Designing a minibinder against a cyanobacterial PIN domain

The target was a PIN domain-containing protein from Cyanophyceae, and the sequence used may represent one domain of it. Its site combined an N-terminal strand, hydrophobic side chains on neighboring helices and strands, and several charged residues.

Target sequence: MADKIFIDTAAWIALLNSRDALHDKARLIMDNLMKQKHPLITTEFVLMEVADAISSPTVRSKTIDFIDNLLSLPILLIIPASQDLWKAGWQFYKQRPDKEWGLTESVL

Starting binder, 73 residues: DDFFLFSGEEDDDGIVYVYDMDDNEVASFPADDAVVVEEDVEDLRGRRYNALVYIFPRPGKKPVVLVIADRLN

Folding the sequences together gives this model.
């Protein structure tokens, strides 16, 4: 197994949301990684995405507690949202299909 | 979307491989296709890392983000 396991937004969401189709799989995998003290890695931008995706008033406190616990997890390395990362992400945002002619009619 | 929990490595030929939890290769990308951001990071225990953040664009899809971190101390 490679040195550090990267955890993306979909995996965090699966852990948080018990109705997610991958919830049970994510919990089993994470429980094993935690028992092994396996090194984990994610980014602050991924965590921002998680918070944005699960932000309704009825669940907001749960999301806050989850992310605060991640900020204190010794096996998790969190890559900061640096200026260079922000610039890279902004470039990809500007290329999203919803900014091109004829892609969608929804609220944009 | 395609990747759930994964790890990665770059080989000597400049190809970044993505592995699932069972060590199966699930994707590969030329490193030259990525925007690469380098970060020096310290964890809660004072361990320092040089982290390379690879951002691979995908047409019409969210980019793939992969981090490879090497221990400095």
């Amino acid at each position: 197994m490679a040195d550090k396991i990267f955890i993306d937004t979909a995996a965090w969401i699966a852990l948080l949301n018990s109705r997610d189709a991958l919830h049970d799989k994510a919990r089993l995998i994470m429980d094993n990684l935690m028992k092994q003290k396996h090194p984990l890695i994610t980014t602050e931008f991924v965590l921002m995405e998680v918070a944005d995706a699960i932000s309704s008033p009825t669940v907001r406190s749960k999301t806050i507690d989850f992310i605060d616990n991640l900020l204190s997890l010794p096996i998790l390395l969190i890559i900061p949202a640096s200026q260079d990362l922000w610039k890279a992400g902004w470039q990809f945002y500007k290329q999203r299909p919803d900014k091109e002619w004829g892609l969608t009619e929804s609220v944009l | 979307d395609d990747f759930f929990l994964f790890s990665g490595e770059e080989d000597d030929d400049g190809i970044v491989y993505v592995y699932d939890m069972d060590d199966n290769e699930v994707a590969s990308f030329p490193a030259d296709d990525a925007v690469v951001v380098e970060e020096d990071v310290e964890d809660l225990r004072g361990r320092r890392y040089n982290a390379l953040v690879y951002i691979f664009p995908r047409p019409g899809k969210k980019p793939v983000v992969l981090v490879i971190a090497d221990r400095l101390n």

In the starting model, the binder's first strand paired with the target backbone at target F6, while its later strands lay against target L77, I79, L85 and F92. All structures and outcomes here were computed, with effects on binding inferred from modelled complexes rather than measured. Each round changed the parent, meaning the best design up to that point.

Round 1. The binder changes S7N and D23G came out behind the parent in the prediction. N7 made a hydrogen bond to the backbone of target A2, where serine had only grazed nearby residues. Glycine, however, gave up the aspartate's packing and hydrogen bond with target M1, a loss that may have outweighed the new bond.

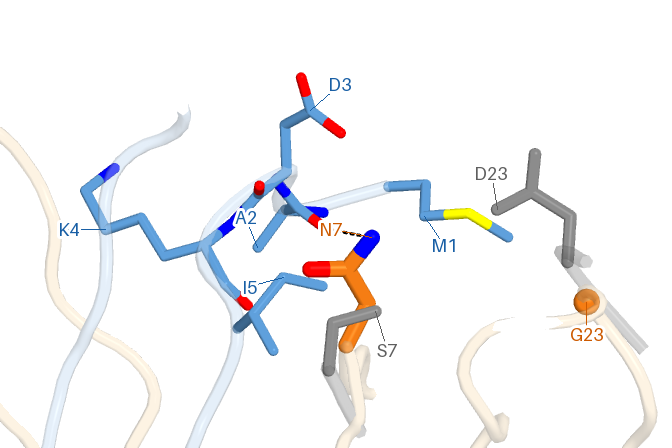
S7N and D23G near target M1, A2, K4 and I5, with old side chains in gray, new ones in orange and target residues in blue. These views use one predicted model apiece and draw its polar contacts as dashes; the text follows the consensus of the predictions, so the two can differ.

Round 2. F3W with F4Y, in the binder's N-terminal loop, fell behind in the prediction. W3 only brushed target D8, as phenylalanine had. Y4 gained a backbone hydrogen bond with target D8 and contact with A10, but left target A14 and A26. This exchange did not clearly explain the setback, and the starting design remained the parent.

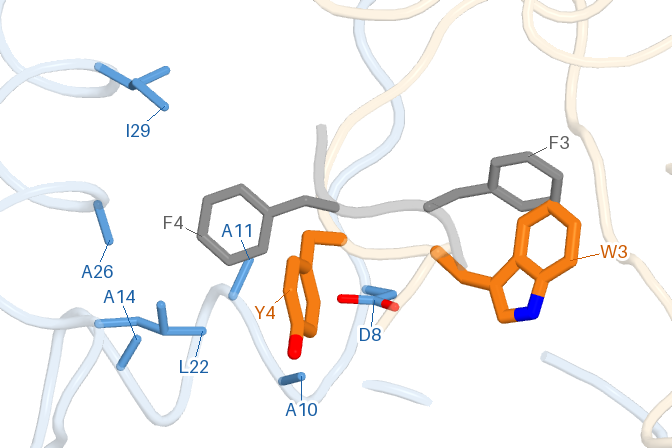
F4Y and F3W beside target D8, A10, A11, A14, L22 and A26.

Round 3. F4L and F6Y came out ahead in the prediction, and both were carried forward. L4 formed a backbone hydrogen bond with target D8 and rested against target A10, A11 and L22, giving up A14 and A26. On the first strand, Y6 kept the pairing with target F6. Y4 had made the same contacts as L4, so these alone could not explain the gain, and neither change could be credited separately.

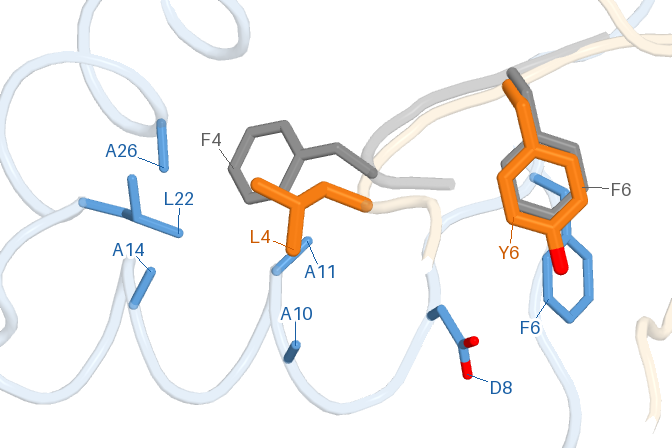
F4L and F6Y with target F6, D8, A10, A11 and L22.

Round 4. V37K and K61E put the design far behind its parent in the prediction. The binder could no longer be placed reliably on the target, so no new contacts could be read. V37, on the fourth strand, had lain against target D84 and L85, whereas loop residue K61 had only skimmed target W101. Losing a compact hydrophobic group beside target L85 was a plausible cause, though the charge reversal may also have mattered.

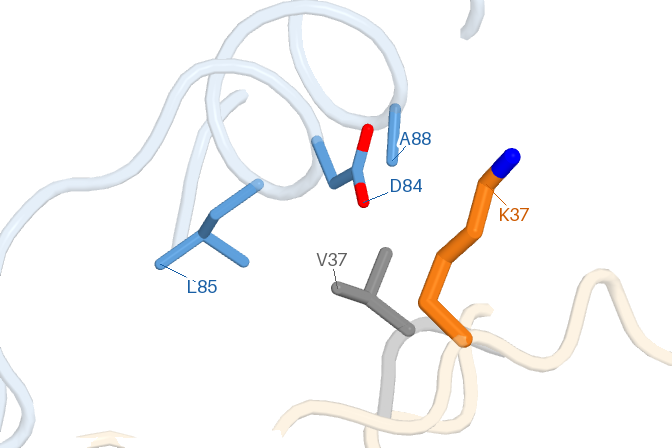
V37K beside target D84, L85 and A88.

Round 5. With the loop changes F3Q and K62Y, the design finished far behind in the prediction. Position 3 had no lasting target contact before or after, and Y62 met target W101 as lysine had. Elsewhere, binder L4 lost its backbone bond to target D8 and its contact with A10, while binder L5 left target A11. The cost may therefore have come indirectly, through a loosened N-terminal segment.

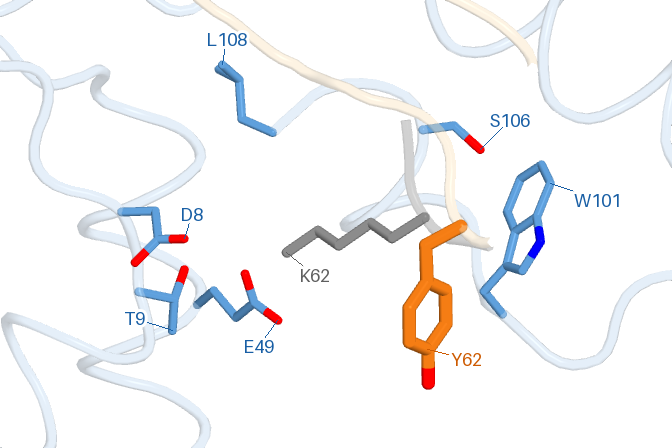
K62Y among target D8, E49, W101 and L108.

Round 6. L5F and V65T moved ahead in the prediction and became part of the parent. On the first strand, F5 kept leucine's contacts with target I5, I7, A11 and I29 and extended to A26 and L33, apparently filling this hydrophobic pocket more fully. On the sixth strand, T65 stayed against target F6 and L108 and added a hydrogen bond to the latter's backbone. Threonine offers a hydroxyl in a valine-like shape, so either change could have helped.

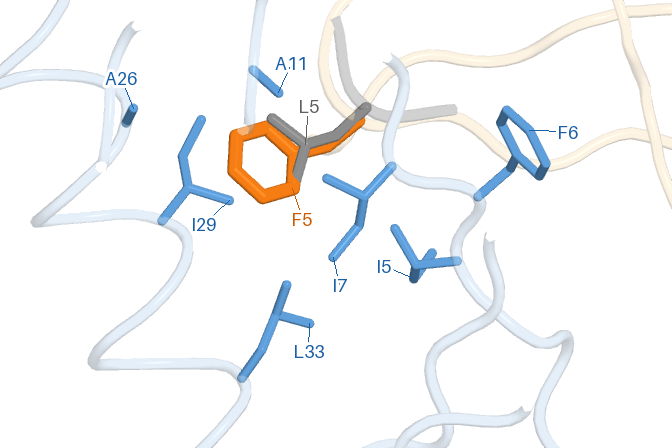
L5F among target I5, I7, A11, A26, I29 and L33.

Round 7. The prediction placed Y6Q with R58W far behind the new parent. Q6 preserved the backbone pairing but lost the ring's packing against target F6 and D8. In the loop, W58 lost the hydrogen bond from its backbone to target R96, and binder L4's bond to target D8 also disappeared. Strand pairing at position 6 seemed insufficient without these supporting contacts.

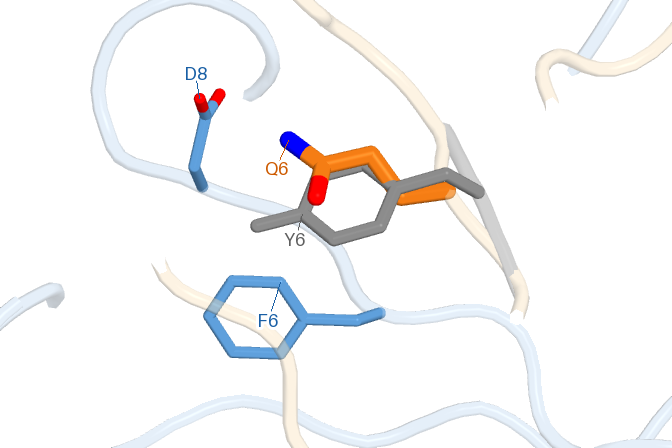
Y6Q next to target F6 and D8.

Round 8. E42F and T65I came out behind in the prediction. Position 42, on the fourth strand, had little or no target contact in either form. I65 still touched target F6 and L108 but had no hydroxyl to bond with the L108 backbone, and binder K62 drew away from target E105 and L108. This suggested a role for threonine's hydrogen bond without isolating it.

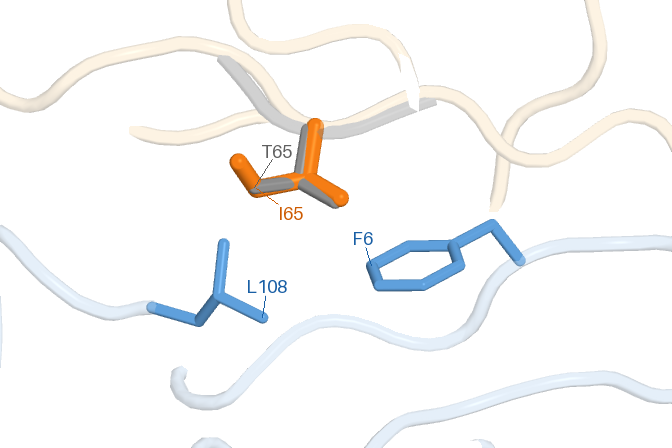
T65I beside target F6 and L108.

Round 9. Y6F paired with E39L trailed the parent in the prediction. Binder F6 retained the strand pairing but no longer lay against target D8. On the fourth strand, L39 kept target I79 and reached P80, at the price of the hydrogen bond to target S82. Each change removed a polar group near a polar partner, and either might have been responsible.

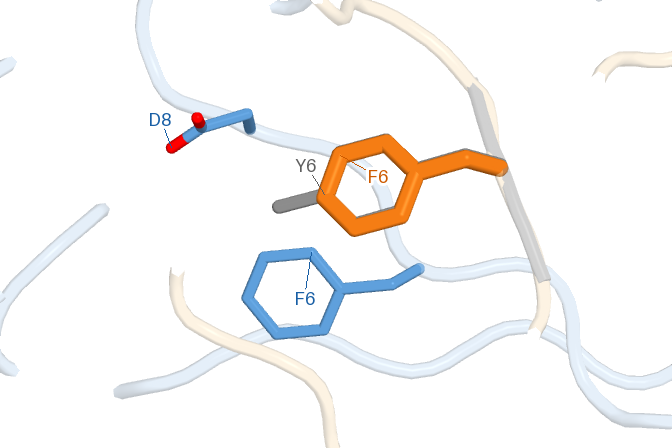
Y6F with target F6 and D8.

Round 10. K61R and K62D came out about level in the prediction, so the parent was retained. Position 61 stayed at the fringe of target W101. D62 lost lysine's salt bridge to target E49 and sat near the like-charged target E105, but gained a hydrogen bond to W101. Either that bond compensated or the salt bridge from this loop had contributed little.

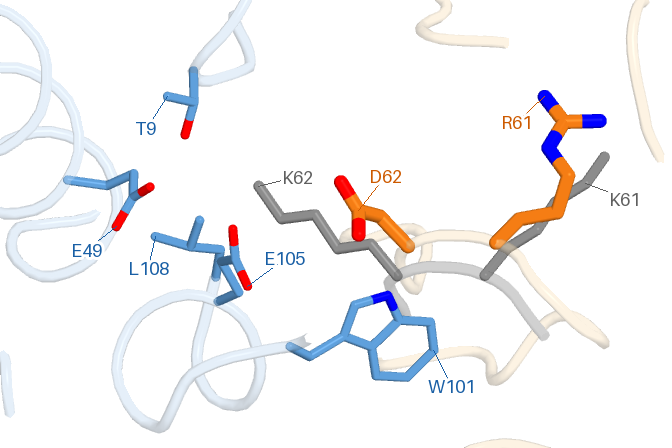
K62D and K61R near target E49, W101, E105 and L108.

Round 11. A51Q and I55R, both on the fifth strand, landed far behind in the prediction. Q51 made closer contact with target I79. R55 left target F92 and bonded instead to the backbone of target S106, V107 and L108. Meanwhile, binder V41 lost target L77, and binder L44 lost target S72 and L73. The new hydrogen bonds, which must compete with water, apparently did not repay the lost packing.

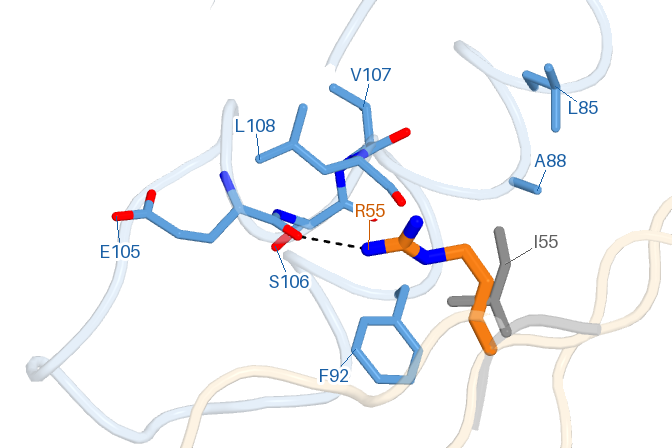
I55R with target F92, S106, V107 and L108.

Round 12. V35E with P57D ended behind the parent in the prediction. In its loop, D57 stayed against target F92 and formed a salt bridge with target R96, although binder K62 lost its own to target E49. On the fourth strand, E35 gave up valine's contacts with target A88 and F92. Uncovering that hydrophobic helix face may have been the greater cost.

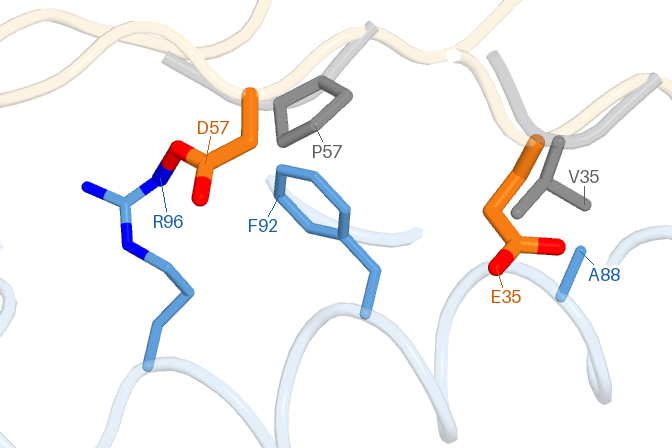
P57D and V35E near target A88, F92 and R96.

Round 13. F3K and S7T came out far behind in the prediction. K3 made only glancing contact with target D8, A10 and A11, while T7 settled against target D3 and I5 more closely than serine had. The contacts did not explain so large a drop.

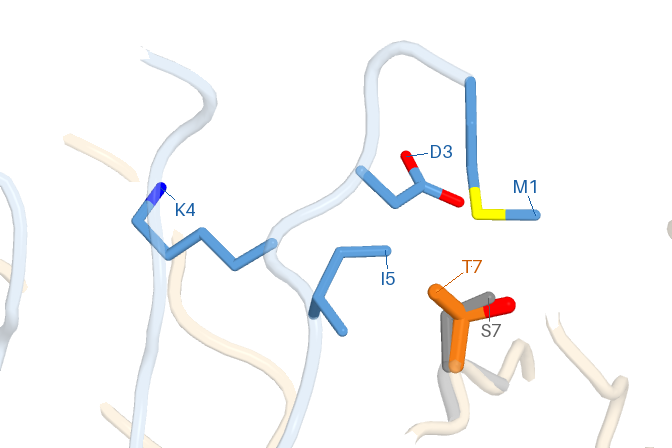
S7T beside target M1, D3, K4 and I5.

Round 14. I55Y and K62W left the design far behind in the prediction. The binder shifted on the target, with Y55 bonding to the backbone of target L85, and W62 lying against target G89, W90 and Y93 instead of E49, E105 and L108. Binder V35 lost target A88 and F92, and binder V37 lost target D84. One or both large rings probably fitted poorly in the earlier arrangement.

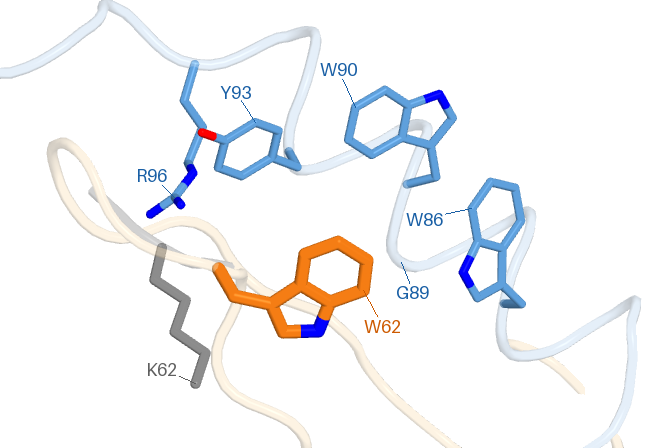
K62W near target G89, W90 and Y93, with the old binder superimposed on the new pose.

Round 15. M21F and I55L roughly tied with the parent in the prediction and were not kept. L55 covered target F92 as isoleucine had, consistent with a position that accepts similar aliphatic groups. Loop residue F21 retained target I29 and L33 but lost target I5, while binder F5 gained target M30.

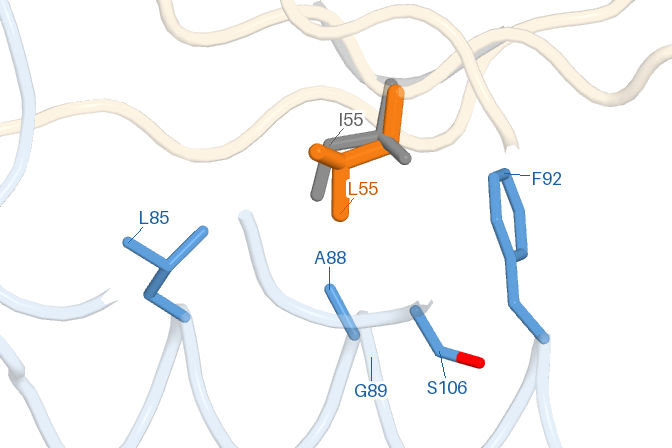
I55L beside target L85, A88 and F92.

Round 16. The prediction showed little difference for E39Q with I55V, and the parent stood. Q39 kept the contact with target I79 and the hydrogen bond to S82, adding another to the backbone of target P80. V55 still reached target F92. Hydrogen bonding thus seemed more relevant than negative charge at position 39.

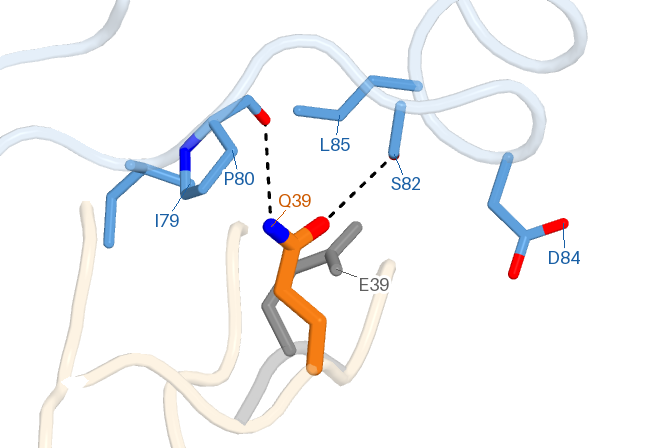
E39Q with target I79, P80 and S82.

Round 17. D1E and L4K came out about even with the parent in the prediction and were set aside. Position 1 stayed clear of the interface. K4 preserved the backbone pairing with target D8, added a further bond to it, and lay against target A10, A11 and L22. Lysine's aliphatic stem presumably stood in for leucine.

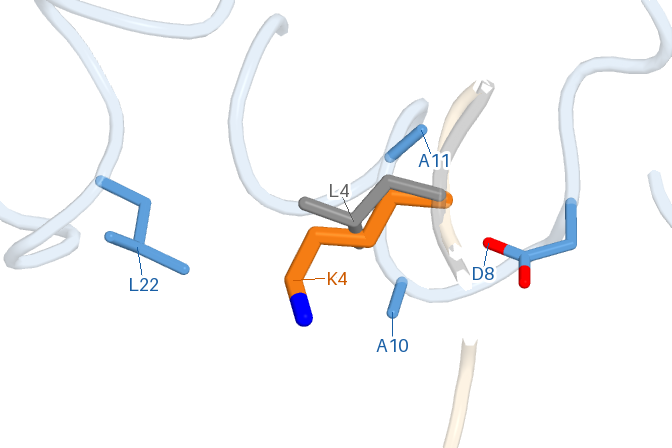
L4K among target D8, A10, A11 and L22.

Round 18. D1E with F5I fell far behind in the prediction. E1 again made no lasting contact. Binder I5 reached only target A11 and I29, losing target I5, I7, A26 and L33. Since D1E had been tolerated in the previous pairing, the likely cause was the shorter, branched isoleucine leaving the pocket underfilled.

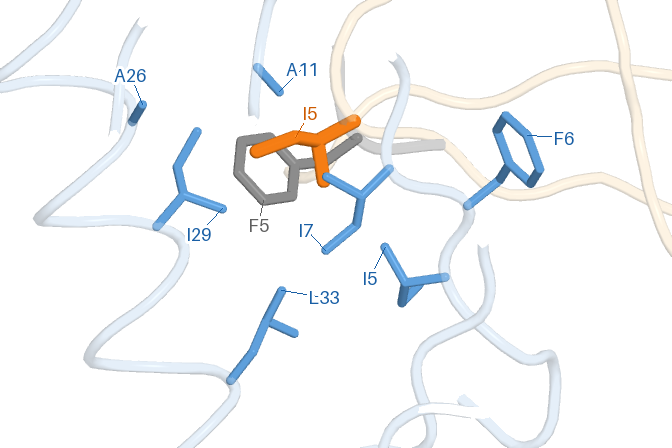
F5I among target I5, I7, A11, A26, I29 and L33.

The best design was the one from round 6, carrying F4L, L5F, F6Y and V65T. It came out far ahead of the start in the prediction, with a confidently modelled interface.

Final binder: DDFLFYSGEEDDDGIVYVYDMDDNEVASFPADDAVVVEEDVEDLRGRRYNALVYIFPRPGKKPVTLVIADRLN

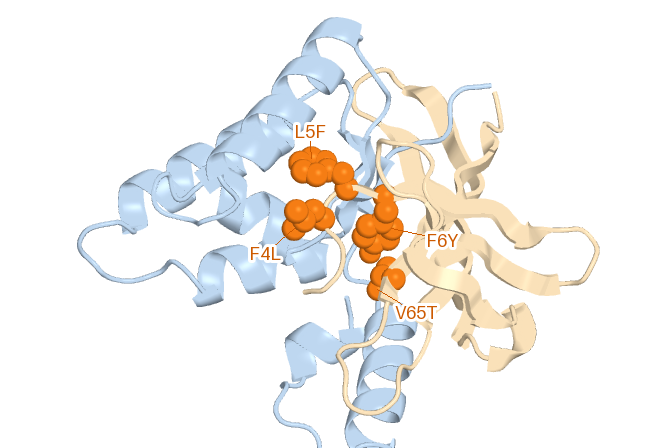
The whole final complex, with the target in pale blue, the binder in pale orange and side chains that differ from the start as orange spheres.

The predictions favored a binder anchored by positions 4 to 6, with backbone bonds to target F6 and D8. Phenylalanine at binder position 5 best filled the pocket around target I7, A26 and L33, and tyrosine was preferred at position 6, against target F6 and D8. Position 4 accepted leucine or lysine. At position 65, threonine combined packing with a hydrogen bond to the backbone of target L108.

Along the target helix bearing L85, A88 and F92, the favored designs had modest aliphatic side chains: valine at binder positions 35 and 37, and isoleucine, leucine or valine at 55. Glutamate or glutamine at 39 supplied a partner for target S82. Binder M21, V41, L44, Y49 and V67 provided further packing.

The predictions disfavored designs with charge at binder positions 35 or 37, arginine or tyrosine at 55, aromatic rings at 62, isoleucine at 5 or 65, glutamine at 6, or the tested replacements of F3 and S7. Because changes came in pairs, these preferences remained inferences. Overall, the predictions favored adding polar contacts only where the existing hydrophobic packing and strand pairing were preserved.